# Reshaping a nanobody against an SprT-like protein

The starting design is a 114-residue nanobody, modelled with all three CDR loops and part of its framework against an SprT-like domain-containing protein from Pseudomonadota.

Target: MDLSVAEALAQRELRRFPQLADWSFGWNRRRRAHGLCRYDRCRIELSALLTAREPDSALILNTIRHEIAHALAGPRAGHGPRWRVWAERVGCTHIASTRAASPEAEPLPARYVLVAIVDGQEQVICHYHRRPSRAFLDSLPHRHVRGRPETRGTLRLERVKTTG

Starting nanobody: QVQLVESGGGLVQAGGSLRLSCAASGSIDDAVQAGWYRQAPGKQRELVAAILLGRLTFYADSVKGRFTLSRDNAKNTVYLQMNSLKPEDTAVYYCNVIFETSYWGQGTQVTVSS

Here is the predicted structure of the unmutated complex.
């Protein structure tokens, strides 16, 4: 996706939310994360490399909305219930089906979901473009959904391709 | 804050050549993107050519083989060599440099007569 088009899209999406009037958009040089929410700078970011190589604008829009949901939910929400409420309100969807991959798409978005058991039901807590670090994965047995300590020990990473 | 000053635009006959220059007020070594966009009357701005992360060069299909993007980091300058110009290349050409945010030049008019 052309970086100037993606930047305009991100600015448009930020303007939807008066609560984020002091927030801005920026580019980063990260090679593994498509997007980032910088609470210390009140900024949402996209990877220049991964955005430039992504032919599907719907995936770019979803990444922008994912980071805006983080900005709205706050630094302590993670991908918990507060984040999920905002993700729905901003229009961040779970992994959208793409009808075709571009031959020039490289790398493809990594497709992982973090799931937990909430109220006896499997819930998607977070989406990752790439596989999280070994240190993060080793910490999962001790983590829980924010505000839901009973979810401790239920967190696991799943690869989305298991559905297709 | 970085300022961008374009030069080298003008009127040229079809088949002719122009070289656009964009002088930056500061270093462009760490730019995420440096390149050129164009906007024809009544059309959306489009990417013409860019260097991404200092190493990946992109050209629009309509200009491949005719246009050459280069930069001189010592002079903080980006160049667009435009050869075999066509009337459809007529547009305002904008320099673009991206660090954390985008910086744009004022634009330079290129007019290609048939």

Numbering runs sequentially along each chain and follows no antibody scheme. In CDR1, the backbones of Asp30 and Ala31 hydrogen-bond to target Arg29, while Val32 rests on target Ala48 and Gln33 on target Leu3. CDR2 lays Leu52 and Leu53 against target Leu49.

In CDR3, Ile98 sits against target Leu3 and Trp27, and Ser102 hydrogen-bonds to target Glu7. Glu100 pairs its backbone with that of target Trp27 and forms salt bridges with target Arg41 and Arg43. Framework Tyr37 hydrogen-bonds to target Asp2 and, with Trp104, covers target Ser4.

Every structure and outcome here comes from prediction, with no laboratory measurement behind it. Each candidate adds nanobody mutations to the baseline, the best design so far, and is compared with it.

## Asp30Ser/Ala31Leu/Leu53Arg/Glu100Val

This candidate ranks far lower, and the model cannot place it reliably. Valine cannot keep Glu100's salt bridges, and arginine puts a positive charge where Leu53 lay against target Arg29 and Leu49. Either could hurt, though neither is tested alone.

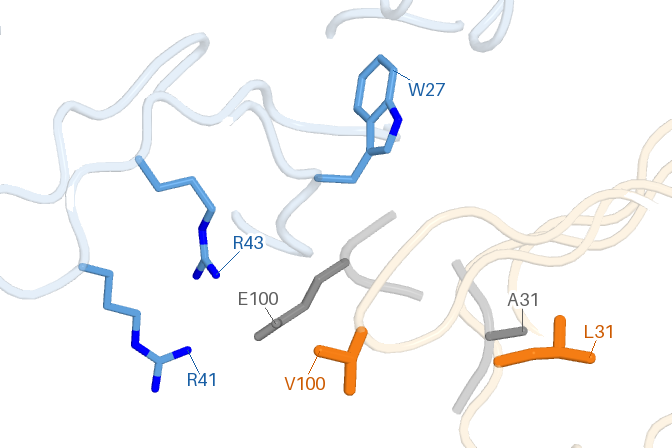
Glu100Val and Ala31Leu, laid onto the earlier pose, near target Trp27, Arg41 and Arg43, with old side chains gray, new ones orange and target residues blue. Only one of the repeated predictions is pictured each time, with dashes for its possible hydrogen bonds; some don't hold up in repeat predictions, and the text doesn't count them.

## Gln33Trp/Ser102Arg

Predicted affinity is much lower, and the binding mode becomes uncertain. Arginine might seem a natural partner for target Glu7, but it is far longer than the serine that bonded there. Tryptophan likewise adds bulk beside target Leu3, so crowding at either site is plausible.

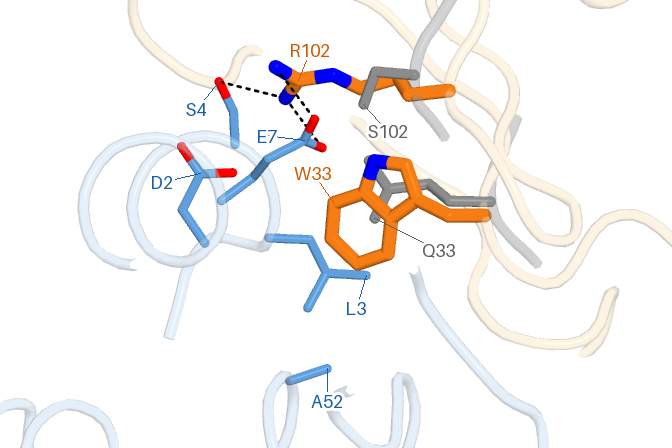
Ser102Arg and Gln33Trp with target Leu3, Ser4 and Glu7.

## Val32Ile/Gln33Gly/Arg55Gly/Phe99Tyr

These mutations underperform badly in silico, leaving no trustworthy pose. Isoleucine and tyrosine are conservative replacements, and Arg55 had no stable contact to lose. One suspect is Gln33Gly, which deletes the side chain against target Leu3 and may loosen CDR1.

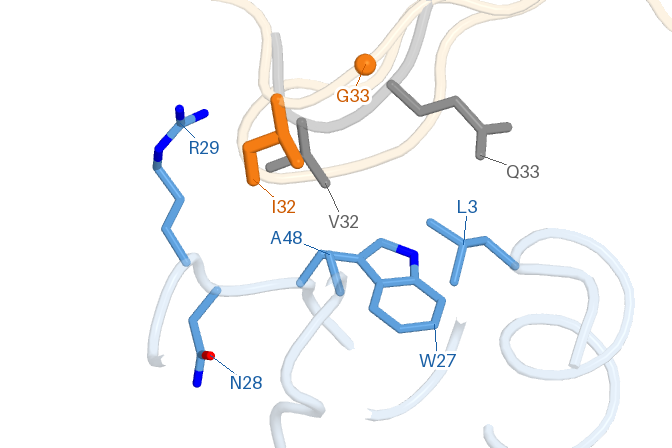
Val32Ile and Gln33Gly, laid onto the earlier pose, near target Leu3, Trp27, Arg29 and Ala48.

## Leu52Glu/Ile98Val

The pair is predicted to be very harmful, and its placement is unresolved. Glutamate brings a charge to the greasy contact with target Leu49, while valine shortens the side chain touching target Leu3 and Trp27. Both plausibly weaken hydrophobic packing.

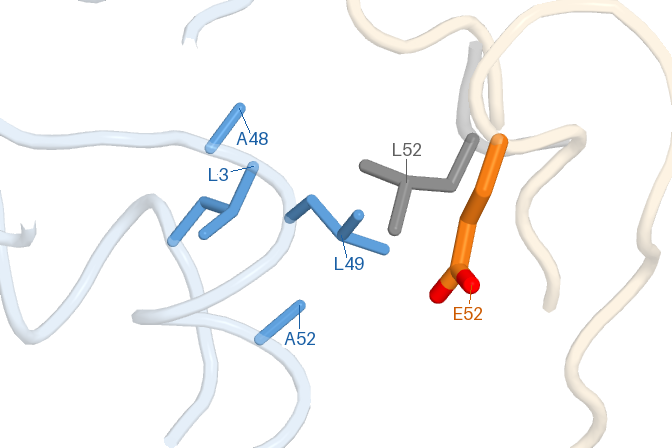
Leu52Glu, laid onto the earlier pose, near target Leu3, Ala48, Leu49 and Ala52.

## Asp29Glu/Val32Ile/Leu53Phe/Gly54Asp

This candidate is predicted to bind more tightly and becomes the baseline. Ile32 lies along target Trp27, Asn28 and Arg29, where valine touched Ala48. Phe53 keeps leucine's partners, target Arg29 and Leu49, with a broader surface.

Asp54 reaches target Leu49 and forms a salt bridge with target Arg53, where glycine had no lasting contact. Nanobody Leu56 and Phe58 also settle against target Arg53 and Ala52, respectively, while Glu29 stays unengaged. Fuller packing and the new charge pair may both contribute.

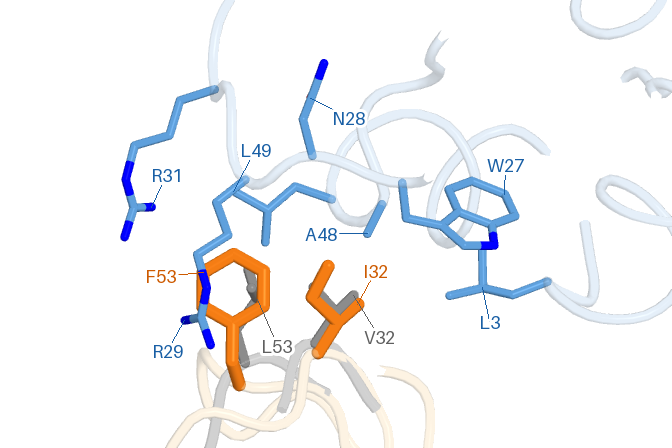
Val32Ile and Leu53Phe with target Trp27, Asn28, Arg29, Ala48 and Leu49.

## Asp54Ser/Phe58Ser

The double mutant ranks lower. Neither serine holds the target, so Asp54's salt bridge and Phe58's contact with target Ala52 disappear. Elsewhere, Ile32 and Phe53 pick up target Ala48, but Ile32 leaves target Asn28 and Gln33 leaves target Leu3. Losing the charge pair is a reasonable, unproven explanation.

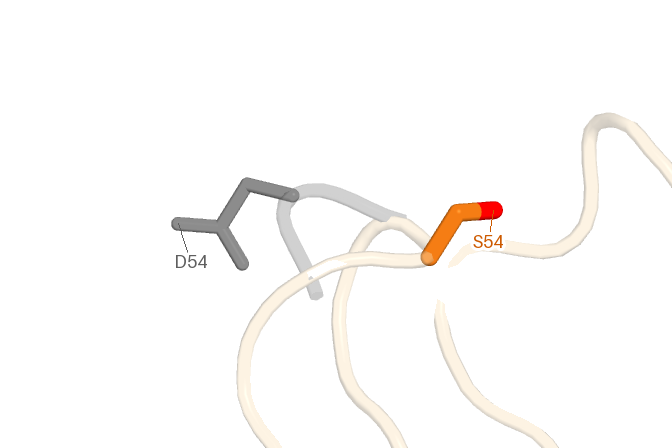
Asp54Ser, with the old binder laid onto the new pose and no target residue close enough to draw.

## Phe53Val/Phe99Ile/Thr101Pro

Predicted binding is far weaker, with no dependable pose. Valine offers target Arg29 and Leu49 less surface than phenylalanine. Phe99 and Thr101 only graze the target, but they flank Glu100, and a β-branched residue or a proline could distort its backbone pairing.

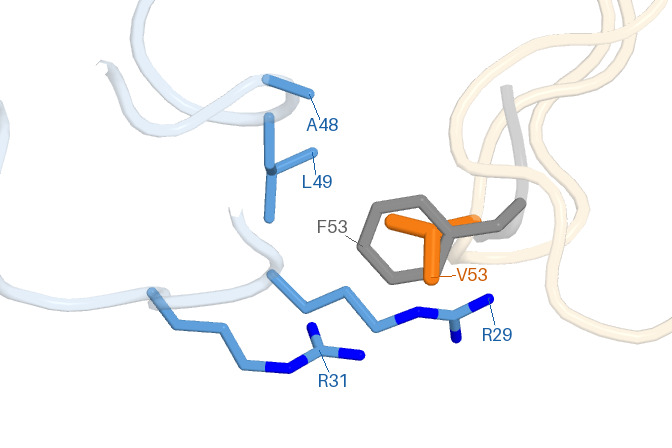
Phe53Val with target Arg29, Arg31, Ala48 and Leu49.

## Ala34Val/Phe58Leu

This pair outperforms the baseline in silico and is carried forward. The contacts do not explain why: position 34 has no stable target partner before or after, and both Leu58 and nanobody Leu52 lose touch with target Ala52.

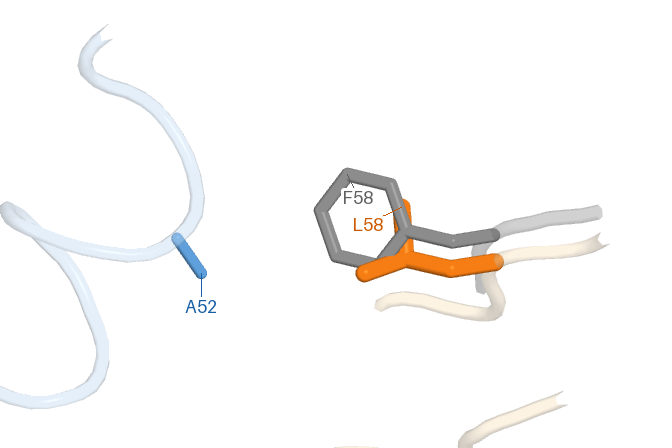
Phe58Leu beside target Ala52.

## Leu58Phe/Phe99Tyr

These mutations are predicted to be harmless but bring no gain, so the baseline stands. Phe58 regains target Ala52, framework Leu47 meets target Asp2, and Tyr99 skims target Trp27 as phenylalanine did. The Ala52 contact therefore looks optional. The result also hints that Ala34Val drove the previous gain, although Phe99Tyr clouds the comparison.

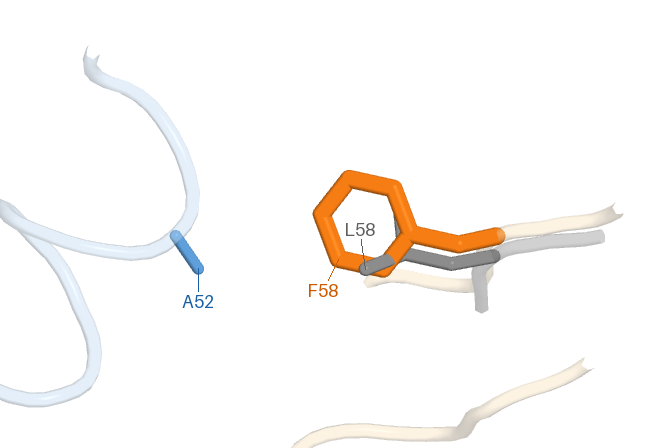
Leu58Phe beside target Ala52.

## Ile98Leu/Glu100Gln

Predicted affinity is lower. Leu98 still touches target Leu3 and Trp27, and Gln100 keeps the backbone pairing, but its neutral amide gives up the salt bridge to target Arg43. Nanobody Gln33 also slips off target Leu3. Both the missing charge and the altered branching at 98 could matter.

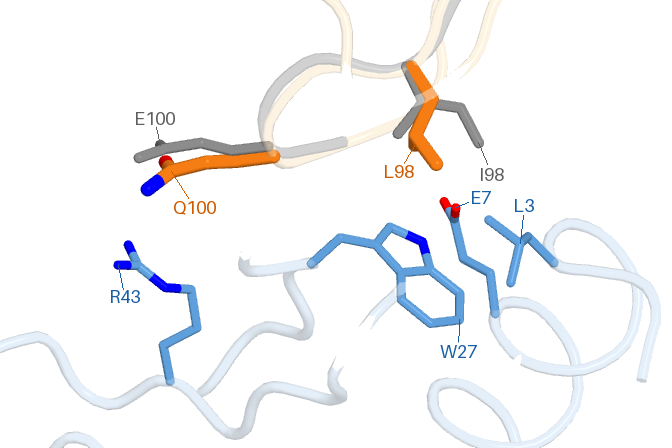
Glu100Gln and Ile98Leu near target Leu3, Trp27 and Arg43, with the old binder laid onto the new pose.

## Gln33Tyr/Arg55Gly/Leu56Ser

This candidate ranks higher and takes over as the baseline. Tyr33 keeps glutamine's contact with target Leu3, and its ring may suit that hydrophobic partner better. Position 55 remains unengaged, while Ser56 only brushes target Leu49 and Arg53, where leucine leaned on Arg53. Removing nanobody Arg55 might ease repulsion from this arginine-rich surface, but credit belongs to the set.

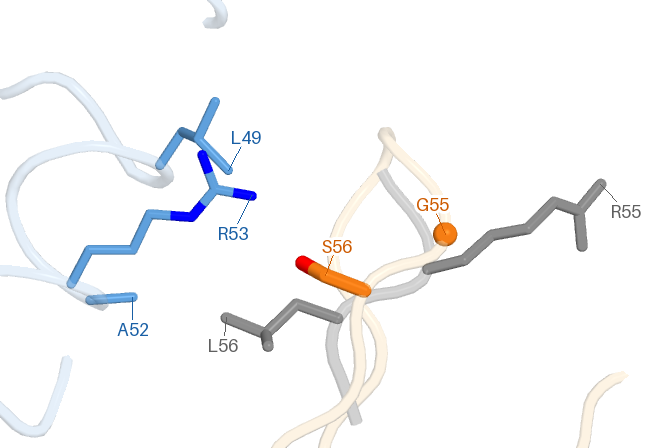
Leu56Ser and Arg55Gly with target Leu49, Ala52 and Arg53.

## Tyr33Asp/Leu52Ile/Ser102Asp

The trio is predicted to bind far more weakly, and the model finds no convincing placement. Asp33 replaces the ring against target Leu3 with a charge, and Asp102 risks repelling target Glu7, serine's hydrogen-bond partner. Ile52 also reshapes the side chain that met target Leu49.

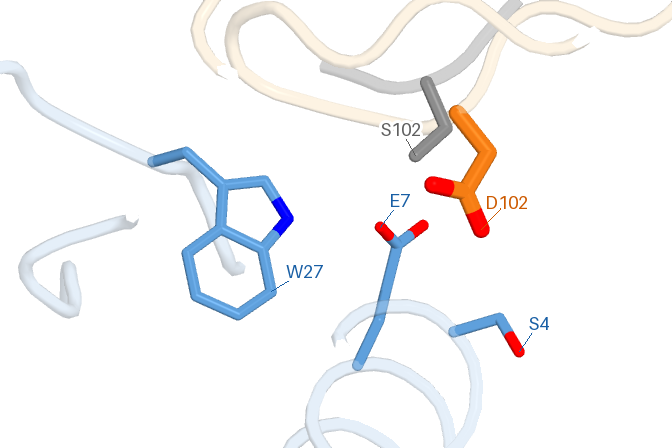
Ser102Asp, laid onto the earlier pose, near target Ser4, Glu7 and Trp27.

## Tyr33Leu/Ile98Trp/Glu100Gln

This combination ranks far lower. Trp98 touches target Glu7, Gly26 and Trp27 but abandons Leu3, which nanobody Leu33 hardly reaches. Gln100 loses both the salt bridges and the backbone pairing, and Tyr37 lets go of target Asp2. Leu58 gains target Ala52, but the wider losses suggest that the bulky tryptophan may be prying the interface out of position.

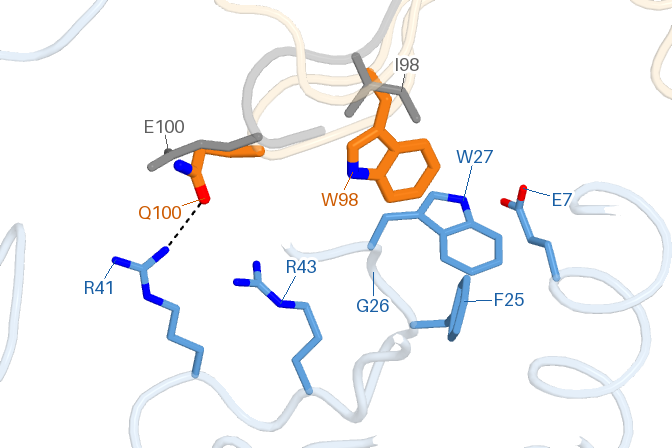
Ile98Trp and Glu100Gln near target Glu7, Trp27, Arg41 and Arg43, with the old binder laid onto the new pose.

## Asp30Glu/Ile32Asn/Tyr33Ser

These CDR1 mutations are predicted to be strongly harmful. Glu30 keeps the backbone bond to target Arg29. Asn32 trades isoleucine's packing along target Trp27 to Arg29 for a hydrogen bond to Arg29 and contact with Ala48, while Ser33 scarcely meets target Leu3. Nanobody Ala31 and Ser102 gain backbone hydrogen bonds too, but these apparently cannot replace the lost packing.

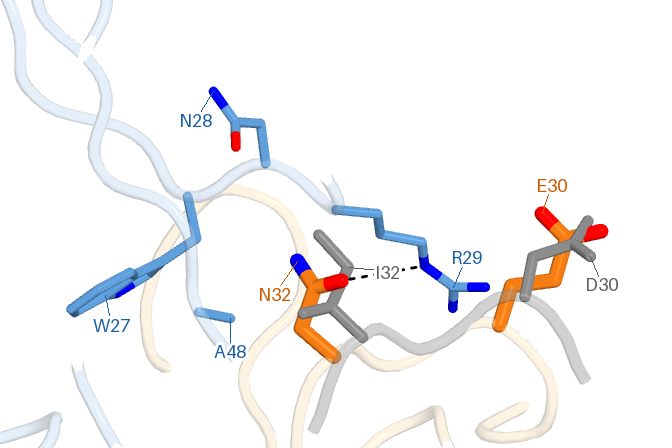
Ile32Asn and Asp30Glu with target Trp27, Asn28, Arg29 and Ala48.

## Ile98Leu/Phe99Gln

The candidate underperforms by a wide margin in silico. Leu98 keeps target Trp27 but loses Leu3, and Gln99 gives up phenylalanine's light touch on Trp27. Although unmutated, Glu100 loses its backbone pairing and its salt bridge to target Arg43. This suggests that positions 98 and 99 help hold it in place.

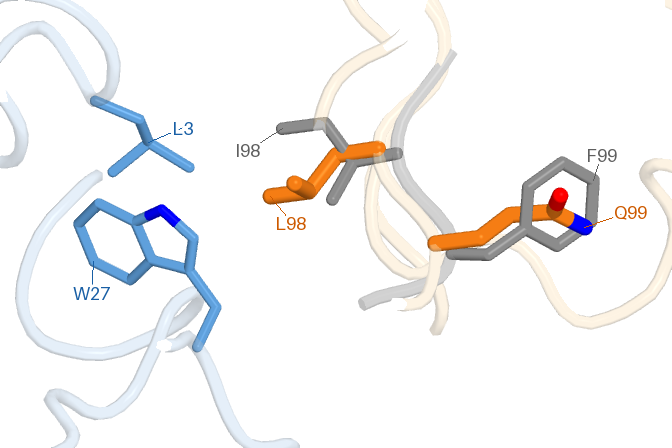
Ile98Leu and Phe99Gln near target Leu3 and Trp27, with the old binder laid onto the new pose.

## What this target wants

The best design carries Asp29Glu/Val32Ile/Gln33Tyr/Ala34Val/Leu53Phe/Gly54Asp/Arg55Gly/Leu56Ser/Phe58Leu. It ranks far above the start, with a confidently predicted interface.

Final nanobody: QVQLVESGGGLVQAGGSLRLSCAASGSIEDAIYVGWYRQAPGKQRELVAAILFDGSTLYADSVKGRFTLSRDNAKNTVYLQMNSLKPEDTAVYYCNVIFETSYWGQGTQVTVSS

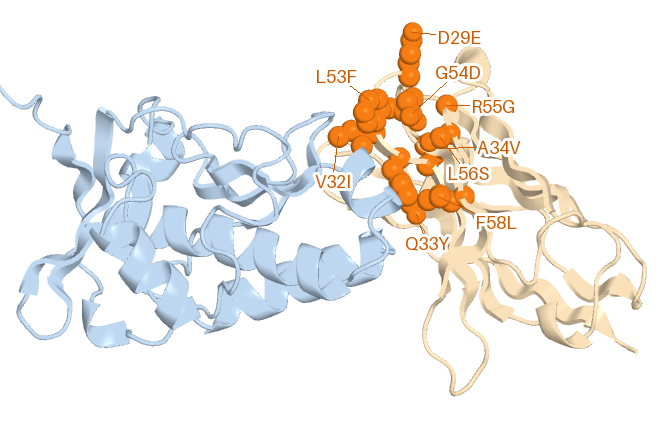
The final complex, with the target pale blue, the nanobody pale orange and side chains that differ from the start as orange spheres.

Since mutations came in groups, individual preferences are inferences. The predictions favor hydrophobic cover for target Leu3, Trp27 and Leu49, supplied by nanobody Ile32, Tyr33, Leu52, Phe53 and Ile98. Fit seems to matter as much as greasiness: every candidate replacing Ile98 ranks lower, and of the replacements at 33, only tyrosine appears in an improved design.

Around that core, the predictions favor acids facing arginines, with nanobody Asp54 at target Arg53 and Glu100 at target Arg41 and Arg43. They also favor keeping an aromatic residue at 99 and a small, neutral hydrogen-bonding one at 102. The framework contacts from Tyr37 and Trp104 persist, though neither residue is ever mutated, and position 58 accepts leucine or phenylalanine.

The changes to avoid, by these predictions, are putting charges into the hydrophobic contacts, shrinking 33 or 53, neutralizing 54 or 100, and disturbing the CDR3 backbone where it pairs with target Trp27.